# Mutations in a minibinder designed against the putative damage-inducible protein DinB

The target was the putative damage-inducible protein DinB from Thermoactinomycetaceae.

Target sequence: MTKEEYLNDWKRSRAYTRNVMEAMPEDRADFRPADGMMSFREQLLHILYAEEWFLRGILENDWEQRSEFTAENHPDLPSVKAAYPSASERHWKWIEGMEDLEELVKTPLSDQPIPKKTLLRKLVGHEIHHRGQLIVYLRMCGAEPPAYQV

Starting binder sequence: MDLIEYALERAGELIDEMENFRAADLVDHKVLEFAYENGNSEESIEKLEELLDSLYDAASNDPDAIWELEAELR

This is the structural model for those sequences.
Amino acid sequence: MTKEEYLNDWKRSRAYTRNVMEAMPEDRADFRPADGMMSFREQLLHILYAEEWFLRGILENDWEQRSEFTAENHPDLPSVKAAYPSASERHWKWIEGMEDLEELVKTPLSDQPIPKKTLLRKLVGHEIHHRGQLIVYLRMCGAEPPAYQV
Amino acid sequence: MDLIEYALERAGELIDEMENFRAADLVDHKVLEFAYENGNSEESIEKLEELLDSLYDAASNDPDAIWELEAELR
Repeated sequence: MTKEEYLNDWKRSRAYTRNVMEAMPEDRADFRPADGMMSFREQLLHILYAEEWFLRGILENDWEQRSEFTAENHPDLPSVKAAYPSASERHWKWIEGMEDLEELVKTPLSDQPIPKKTLLRKLVGHEIHHRGQLIVYLRMCGAEPPAYQV
Repeated sequence: MDLIEYALERAGELIDEMENFRAADLVDHKVLEFAYENGNSEESIEKLEELLDSLYDAASNDPDAIWELEAELR
């Protein structure tokens, strides 16, 4: 996996997430399928929070940082939608600037140091998984999910 | 909802093992689509496990098998 191939996959995944985000009616943004599950809005914020956590963990070797992507800081769907472009641009630039993707990183995600490229792969997989949940939320709310993106 | 929660957990585990993001996206979409369309029953859970096994084989071993699997899932 080259960095160029990864960035293409990352951009495609983010574009699909944003299309899913746009399909939810604003008055349903706090829908959750059951008590104890994240809401639609919380899921979207979690995607950004986890991404910033992964990337700063890789770049700064600090896995205990907190980010702005919380439900308190983004109380409605418009505020989440407003956060996505700048967060996505910042994260894209951080990935683009990474060197030596084979370099091993210590992380709480593994008992052994693992390559940066492995952590980057887990990051897109994490978004894919949460986006799948959001698609289910849309259907439960009677909204039509965006076309499946090949 | 038990089927959806089960499907989410199992799809997440499978995606975590995959290197092909197009295949991962396809797997996640197909598994959750199945769970959404089916109710909670022993038959549905058994069929979901069969689906997961088929998707894992396709994703791990043969890109052409993904095409065949996609056709079978329509």

All structures and mutational effects described here were predicted by computation, and none was measured experimentally.

1. D16N in binder helix 1 was combined with D25Q and L26A in helix 2. The starting binder had no reliable pose, so the old residues had no assignable contacts. The mutant was predicted to improve binding greatly and became the parent sequence. Binder N16 hydrogen-bonded to target K122, and the A26 backbone to target Y148. Binder Q25 lay against target Y16, I128 and Y148 and hydrogen-bonded to R131, Y148 and the Q149 backbone. Its long, neutral side chain plausibly suited this partly nonpolar, partly polar site, although the three mutations were not separated here.

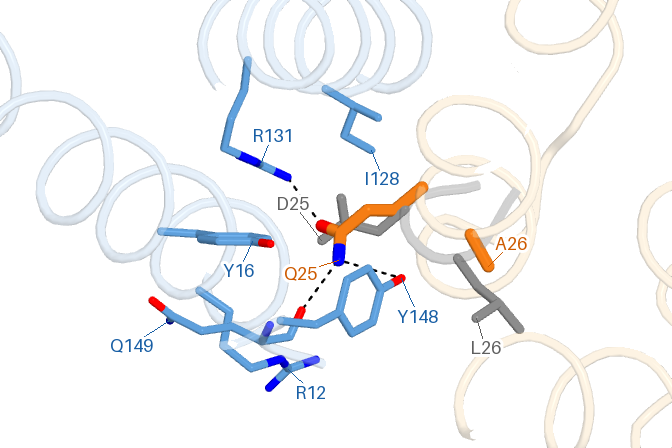
D25Q and L26A near target Y16, I128, R131, Y148 and Q149, with old side chains in gray, new ones in orange and target residues in blue. Only one of the repeated predictions is pictured each time, with dashes for its possible hydrogen bonds; the text counts only contacts that most of the models share.

2. I45M changed a residue of binder helix 3 that had no persistent contact with the target. The mutation was computed to be favorable and was carried forward in the parent sequence. M45 also stayed clear of the target, and binder H29 lost its contact with target I128. The contacts did not explain the gain.

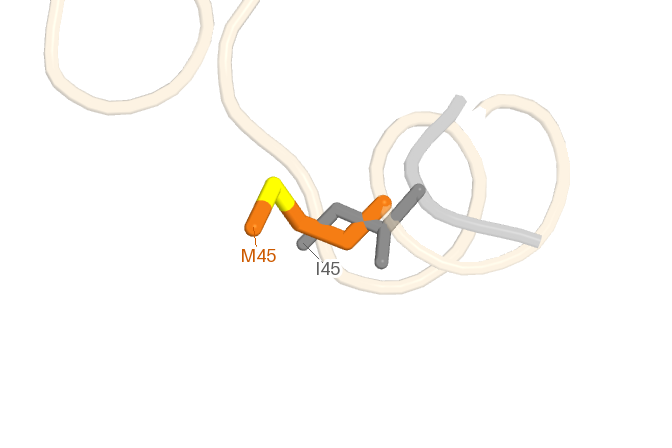
I45M, with no target residue near enough to be drawn.

3. I15S replaced a helix 1 isoleucine that rested on target G125 and H129. It was predicted to impair binding severely, and no reliable pose remained. Glycine leaves an open patch on a helix surface, which the small, polar serine probably could not cover.

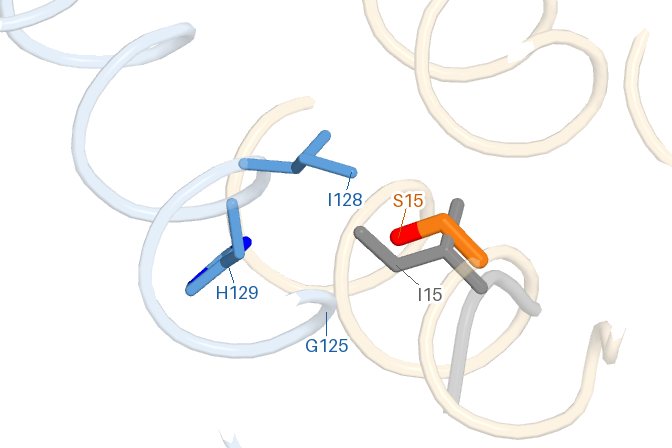
I15S beside target G125, I128 and H129.

4. L8Y, F21G and E70D altered binder helices 1, 2 and 4. L8 had touched target Q133 and made a backbone hydrogen bond to H129; F21 had lain against target D9, R121, V124 and I128; and E70 had contacted target V150. The combination was computed to be highly unfavorable. The mutant could not be placed with confidence. Removing the phenyl ring and putting flexible glycine in a helix was a plausible cause, but none of the mutations was isolated.

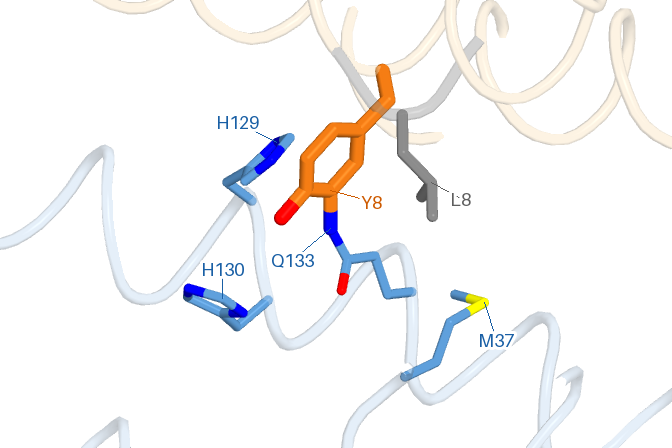
L8Y near target M37, H129, H130 and Q133.

5. G12L, F21I and Q25D were introduced together. Binder G12, in helix 1, had only grazed target H129, whereas F21 bridged target D9, R121, V124 and I128, and Q25 bonded to target R131, Y148 and Q149. The mutant was predicted to impair binding. L12 now lay against target H129, and I21 gained target Y6 but lost I128. D25 formed salt bridges with target R12 and R131 in place of the glutamine's hydrogen bonds. Binder L8 and N16 lost their bonds to target H129 and K122, respectively. The new contacts apparently did not make up for the losses, which could not be assigned to one mutation.

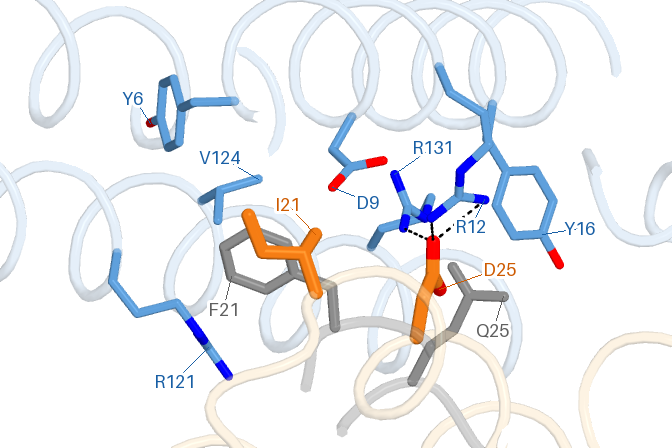
F21I and Q25D among target Y6, D9, R12, Y16, R121, V124 and R131.

6. L14A shortened a helix 1 residue with no lasting target contact. The computed effect was strongly unfavorable. A14 made no contact either, but the hydrogen bonds from binder L8 to target H129 and from binder N16 to target K122 disappeared, while binder E19 and E70 made new contacts. The leucine may have held helix 1 in position by packing within the binder.

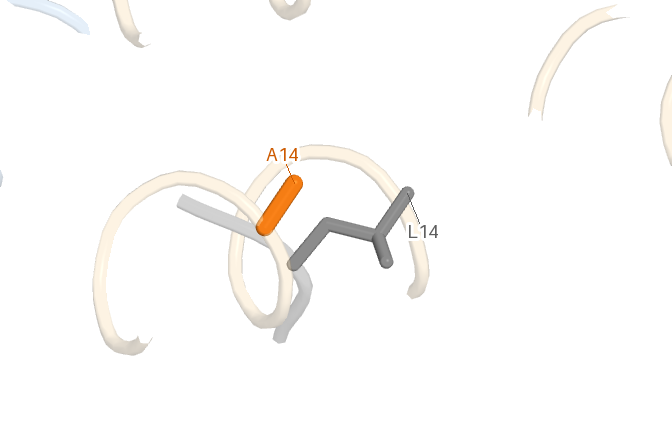
L14A, with no target residue within drawing range.

7. I15L exchanged the isoleucine over target G125 and H129 for its isomer. This mutation was predicted to impair binding markedly. L15 kept the contact with target H129 and gained a backbone hydrogen bond to R121, but no longer covered G125. Together with I15S, this suggested that the site required the shape of isoleucine as well as its hydrophobicity.

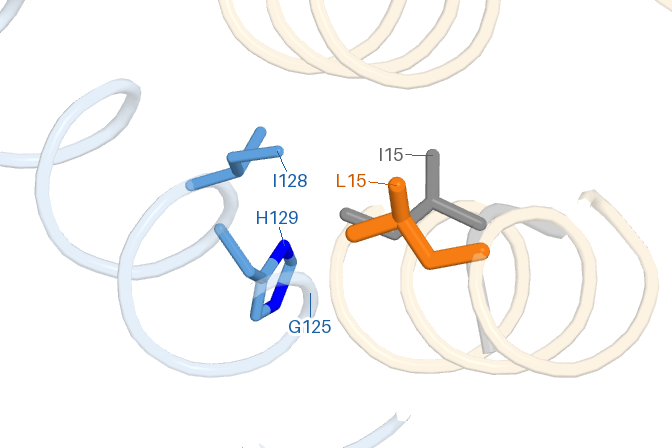
I15L beside target G125, I128 and H129.

8. I4T affected a residue early in helix 1 that only brushed target M140. It was computed to be very unfavorable. T4 had no persistent target contact. So marginal a loss hardly explained the effect, and the more polar threonine may also have weakened the binder's own packing.

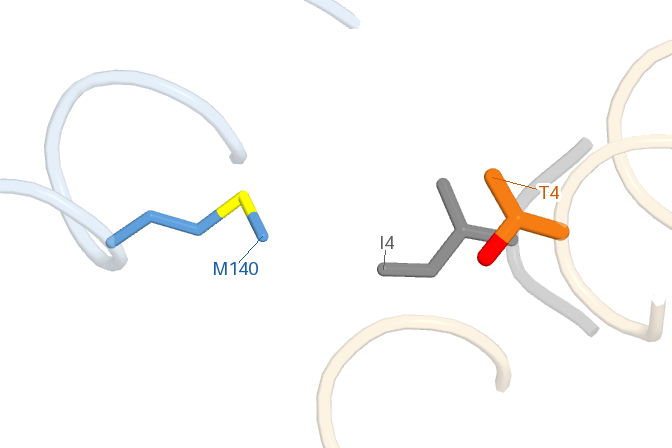
I4T near target M140.

9. M18E, F21D and R22W spanned a binder loop and the start of helix 2. The M18 backbone had hydrogen-bonded to target R121, F21 had covered the patch around target V124 and I128, and R22 had touched target V150. A large impairment of binding was predicted, with no dependable pose. An aspartate at position 21 would face nonpolar side chains and the like charge of target D9, although the other mutations may have contributed.

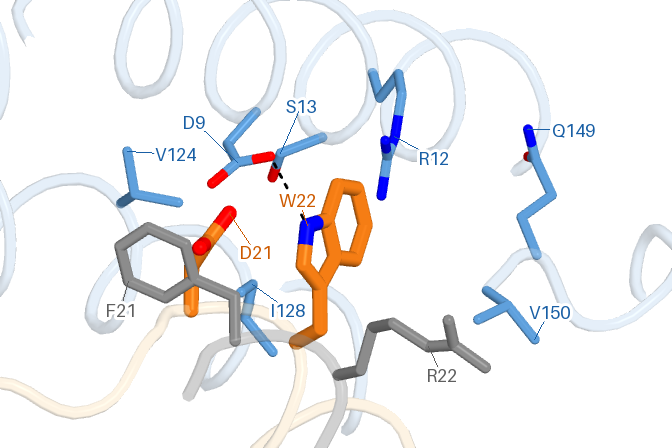
F21D and R22W near target D9, R12, V124, I128, Q149 and V150.

10. The next mutant carried M1T, N16F and R22Q. Binder M1 had no steady partner, N16 hydrogen-bonded to target K122 and through its backbone to R121, and R22 contacted target V150. The set was computed to be strongly unfavorable and left the binding mode undefined. Phenylalanine could not reproduce the side-chain bond to K122, one possible cause among the three changes.

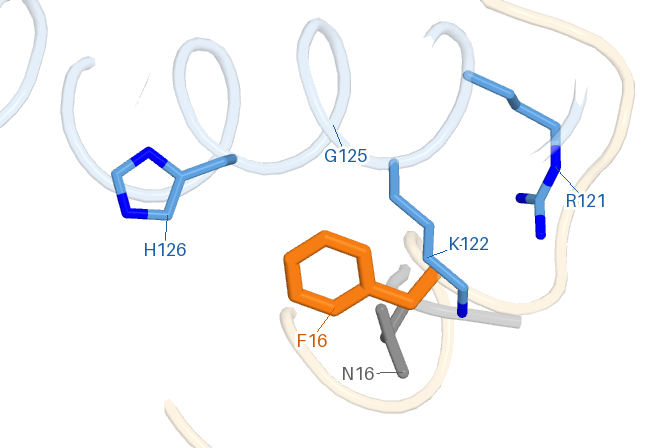
N16F near target R121, K122, G125 and H126.

11. N16E placed a longer, acidic side chain at the helix 1 position bonded to target R121 and K122. It was predicted to impair binding. E16 made only glancing contact with target K122, and both hydrogen bonds were lost. Despite its complementary charge, glutamate was probably too long to meet the lysine well.

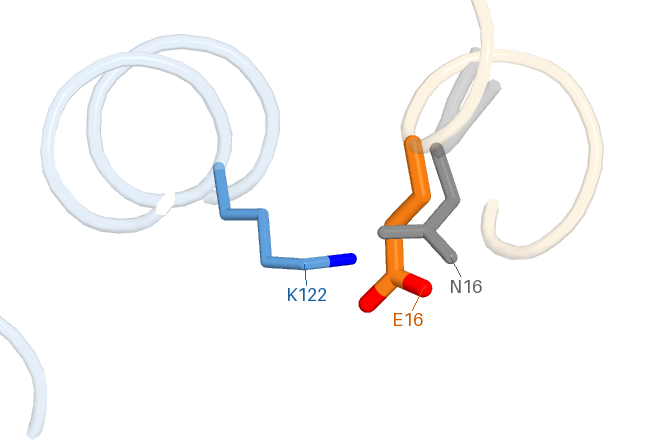
N16E beside target K122.

12. A11L in helix 1 was combined with F21Y and A24G in helix 2. Binder A11 and A24 had lightly touched target H129 and I128, respectively, and F21 had lain on the patch around target V124. This mutant was computed to be highly unfavorable, and its placement became uncertain. Crowding by leucine, a buried tyrosine hydroxyl or a helix loosened by glycine could each have been responsible.

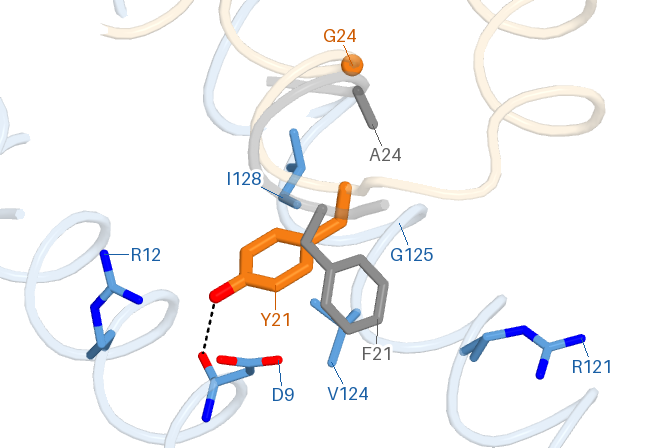
F21Y and A24G near target D9, R121, V124, G125 and I128.

13. L73S replaced a helix 4 leucine that leaned on Y148 in the target's C-terminal loop. The mutation was predicted to impair binding substantially. S73 made no lasting contact. Although binder E70 now touched target Y148, binder A26 lost its hydrogen bond to that residue and N16 its bond to target K122. A well-fitted nonpolar neighbor probably helped to hold the tyrosine against the binder.

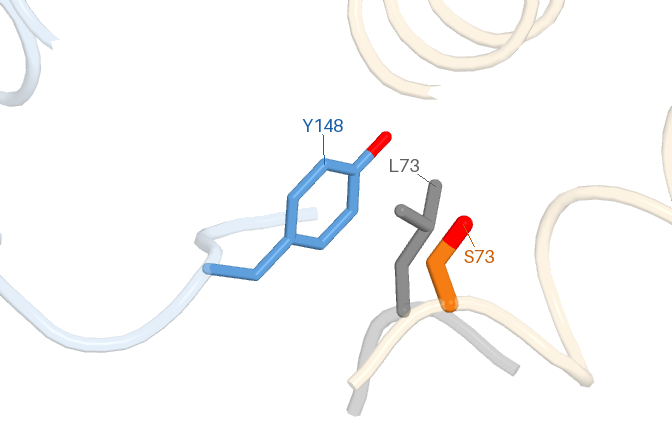
L73S beside target Y148.

14. M18L, Q25E and H29Y were tested as a group. The binder M18 backbone had bonded to target R121, Q25 had bonded to target R131, Y148 and Q149, and H29, also in helix 2, had rested on target I135 and Y148. The computed result was very unfavorable, and no credible pose was found. Glutamate lacks the hydrogen-bond donor of glutamine and tyrosine is bulkier than histidine, so either could have disturbed the fit around Y148.

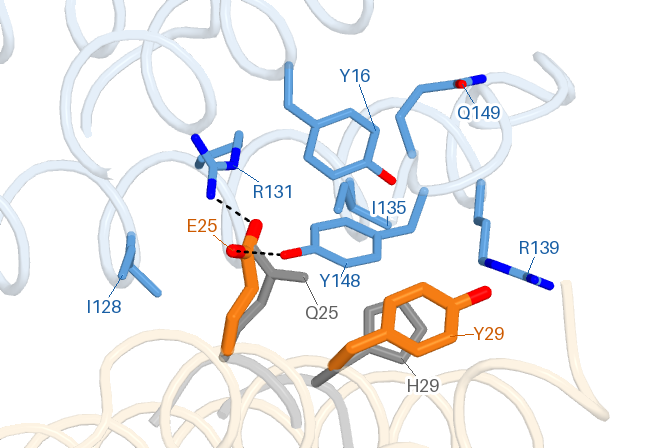
Q25E and H29Y among target Y16, I128, R131, I135, Y148 and Q149.

15. L73Y put an aromatic ring in place of the leucine touching target Y148. It was predicted to impair binding greatly. Y73 still lay against target Y148, so the contacts did not explain the result. With L73S, it suggested a preference for a medium-sized aliphatic side chain.

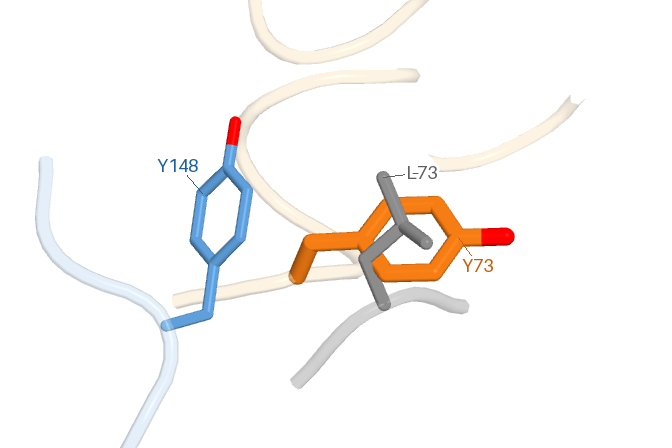
L73Y beside target Y148.

16. N16D restored the starting residue at the position hydrogen-bonded to target R121 and K122. The mutation was computed to be essentially neutral, and the parent sequence kept asparagine. D16 formed a salt bridge with target K122. Since aspartate was tolerated and glutamate was not, length seemed to matter more than charge. The gain in mutant 1 therefore probably came from D25Q, L26A or both.

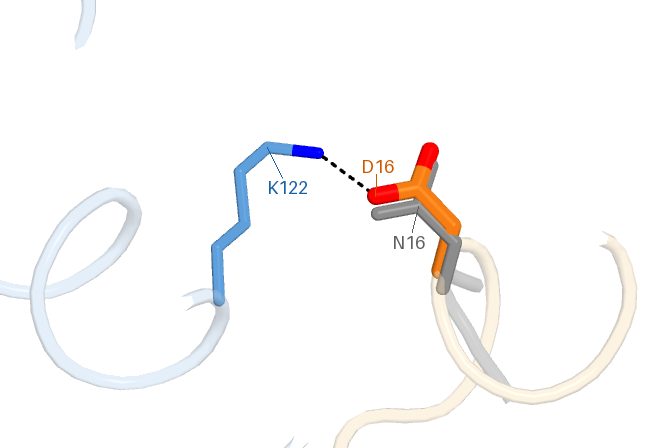
N16D beside target K122.

17. M1F, D28E and E70R were combined. Binder M1 had no stable contact, D28 in helix 2 hydrogen-bonded to target H129, and E70 touched target V150. Together they were predicted to impair binding severely, leaving no trustworthy pose. Lengthening residue 28 may have misplaced its carboxylate, but the charge reversal at position 70 and the added ring at position 1 could not be excluded as causes.

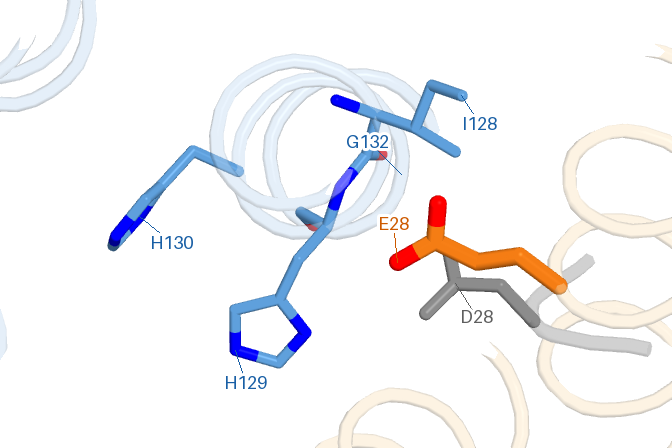
D28E near target I128, H129, H130 and G132.

18. L8R, D28T and Y36M changed helices 1 and 2. Binder L8 and D28 had both hydrogen-bonded to target H129, with L8 also touching Q133. Binder Y36 had lain across target V136, R139 and M140 and bonded to the R139 backbone. The mutant was computed to be strongly unfavorable and had no reliable pose. Disruption around H129 and loss of the tyrosine's ring and hydroxyl were both plausible causes.

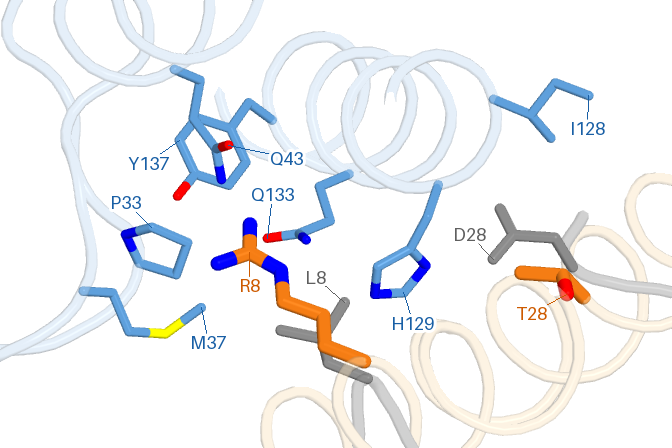
L8R and D28T near target M37, Q43, H129, Q133 and Y137, with the mutant superimposed on the pose of the parent sequence.

The best design overall was mutant 2, which carried D16N, D25Q, L26A and I45M. It had a confidently modelled interface and was predicted to bind far better than the starting sequence.

Final binder sequence: MDLIEYALERAGELINEMENFRAAQAVDHKVLEFAYENGNSEESMEKLEELLDSLYDAASNDPDAIWELEAELR

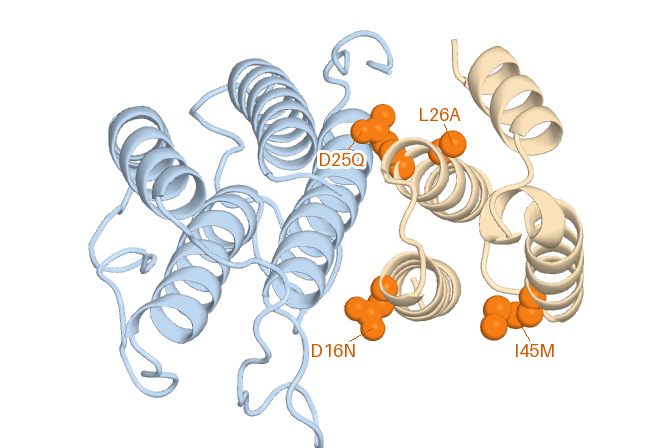
The final complex, with the target in pale blue, the binder in pale orange and side chains that differ from the start as orange spheres.

The predictions favored a binder that covered the target helix from R121 to M140 and held the C-terminal loop at Y148. Single mutations supported isoleucine at binder position 15 over target G125 and H129, a short asparagine or aspartate at 16 facing target K122, and leucine at 73 against target Y148. Away from the main contacts, they favored I4, L14 and M45. The modelled contacts and combined mutants pointed, less certainly, to binder Q25 and A26 near target Y148, F21 on target V124 and I128, L8 and D28 at target H129, H29 on target I135, and Y36 over target V136, R139 and M140. The changes to avoid, by these predictions, were shrinking or reshaping the binder's hydrophobic side chains at positions 4, 14, 15 and 73, and lengthening residue 16 in exchange for a complementary charge.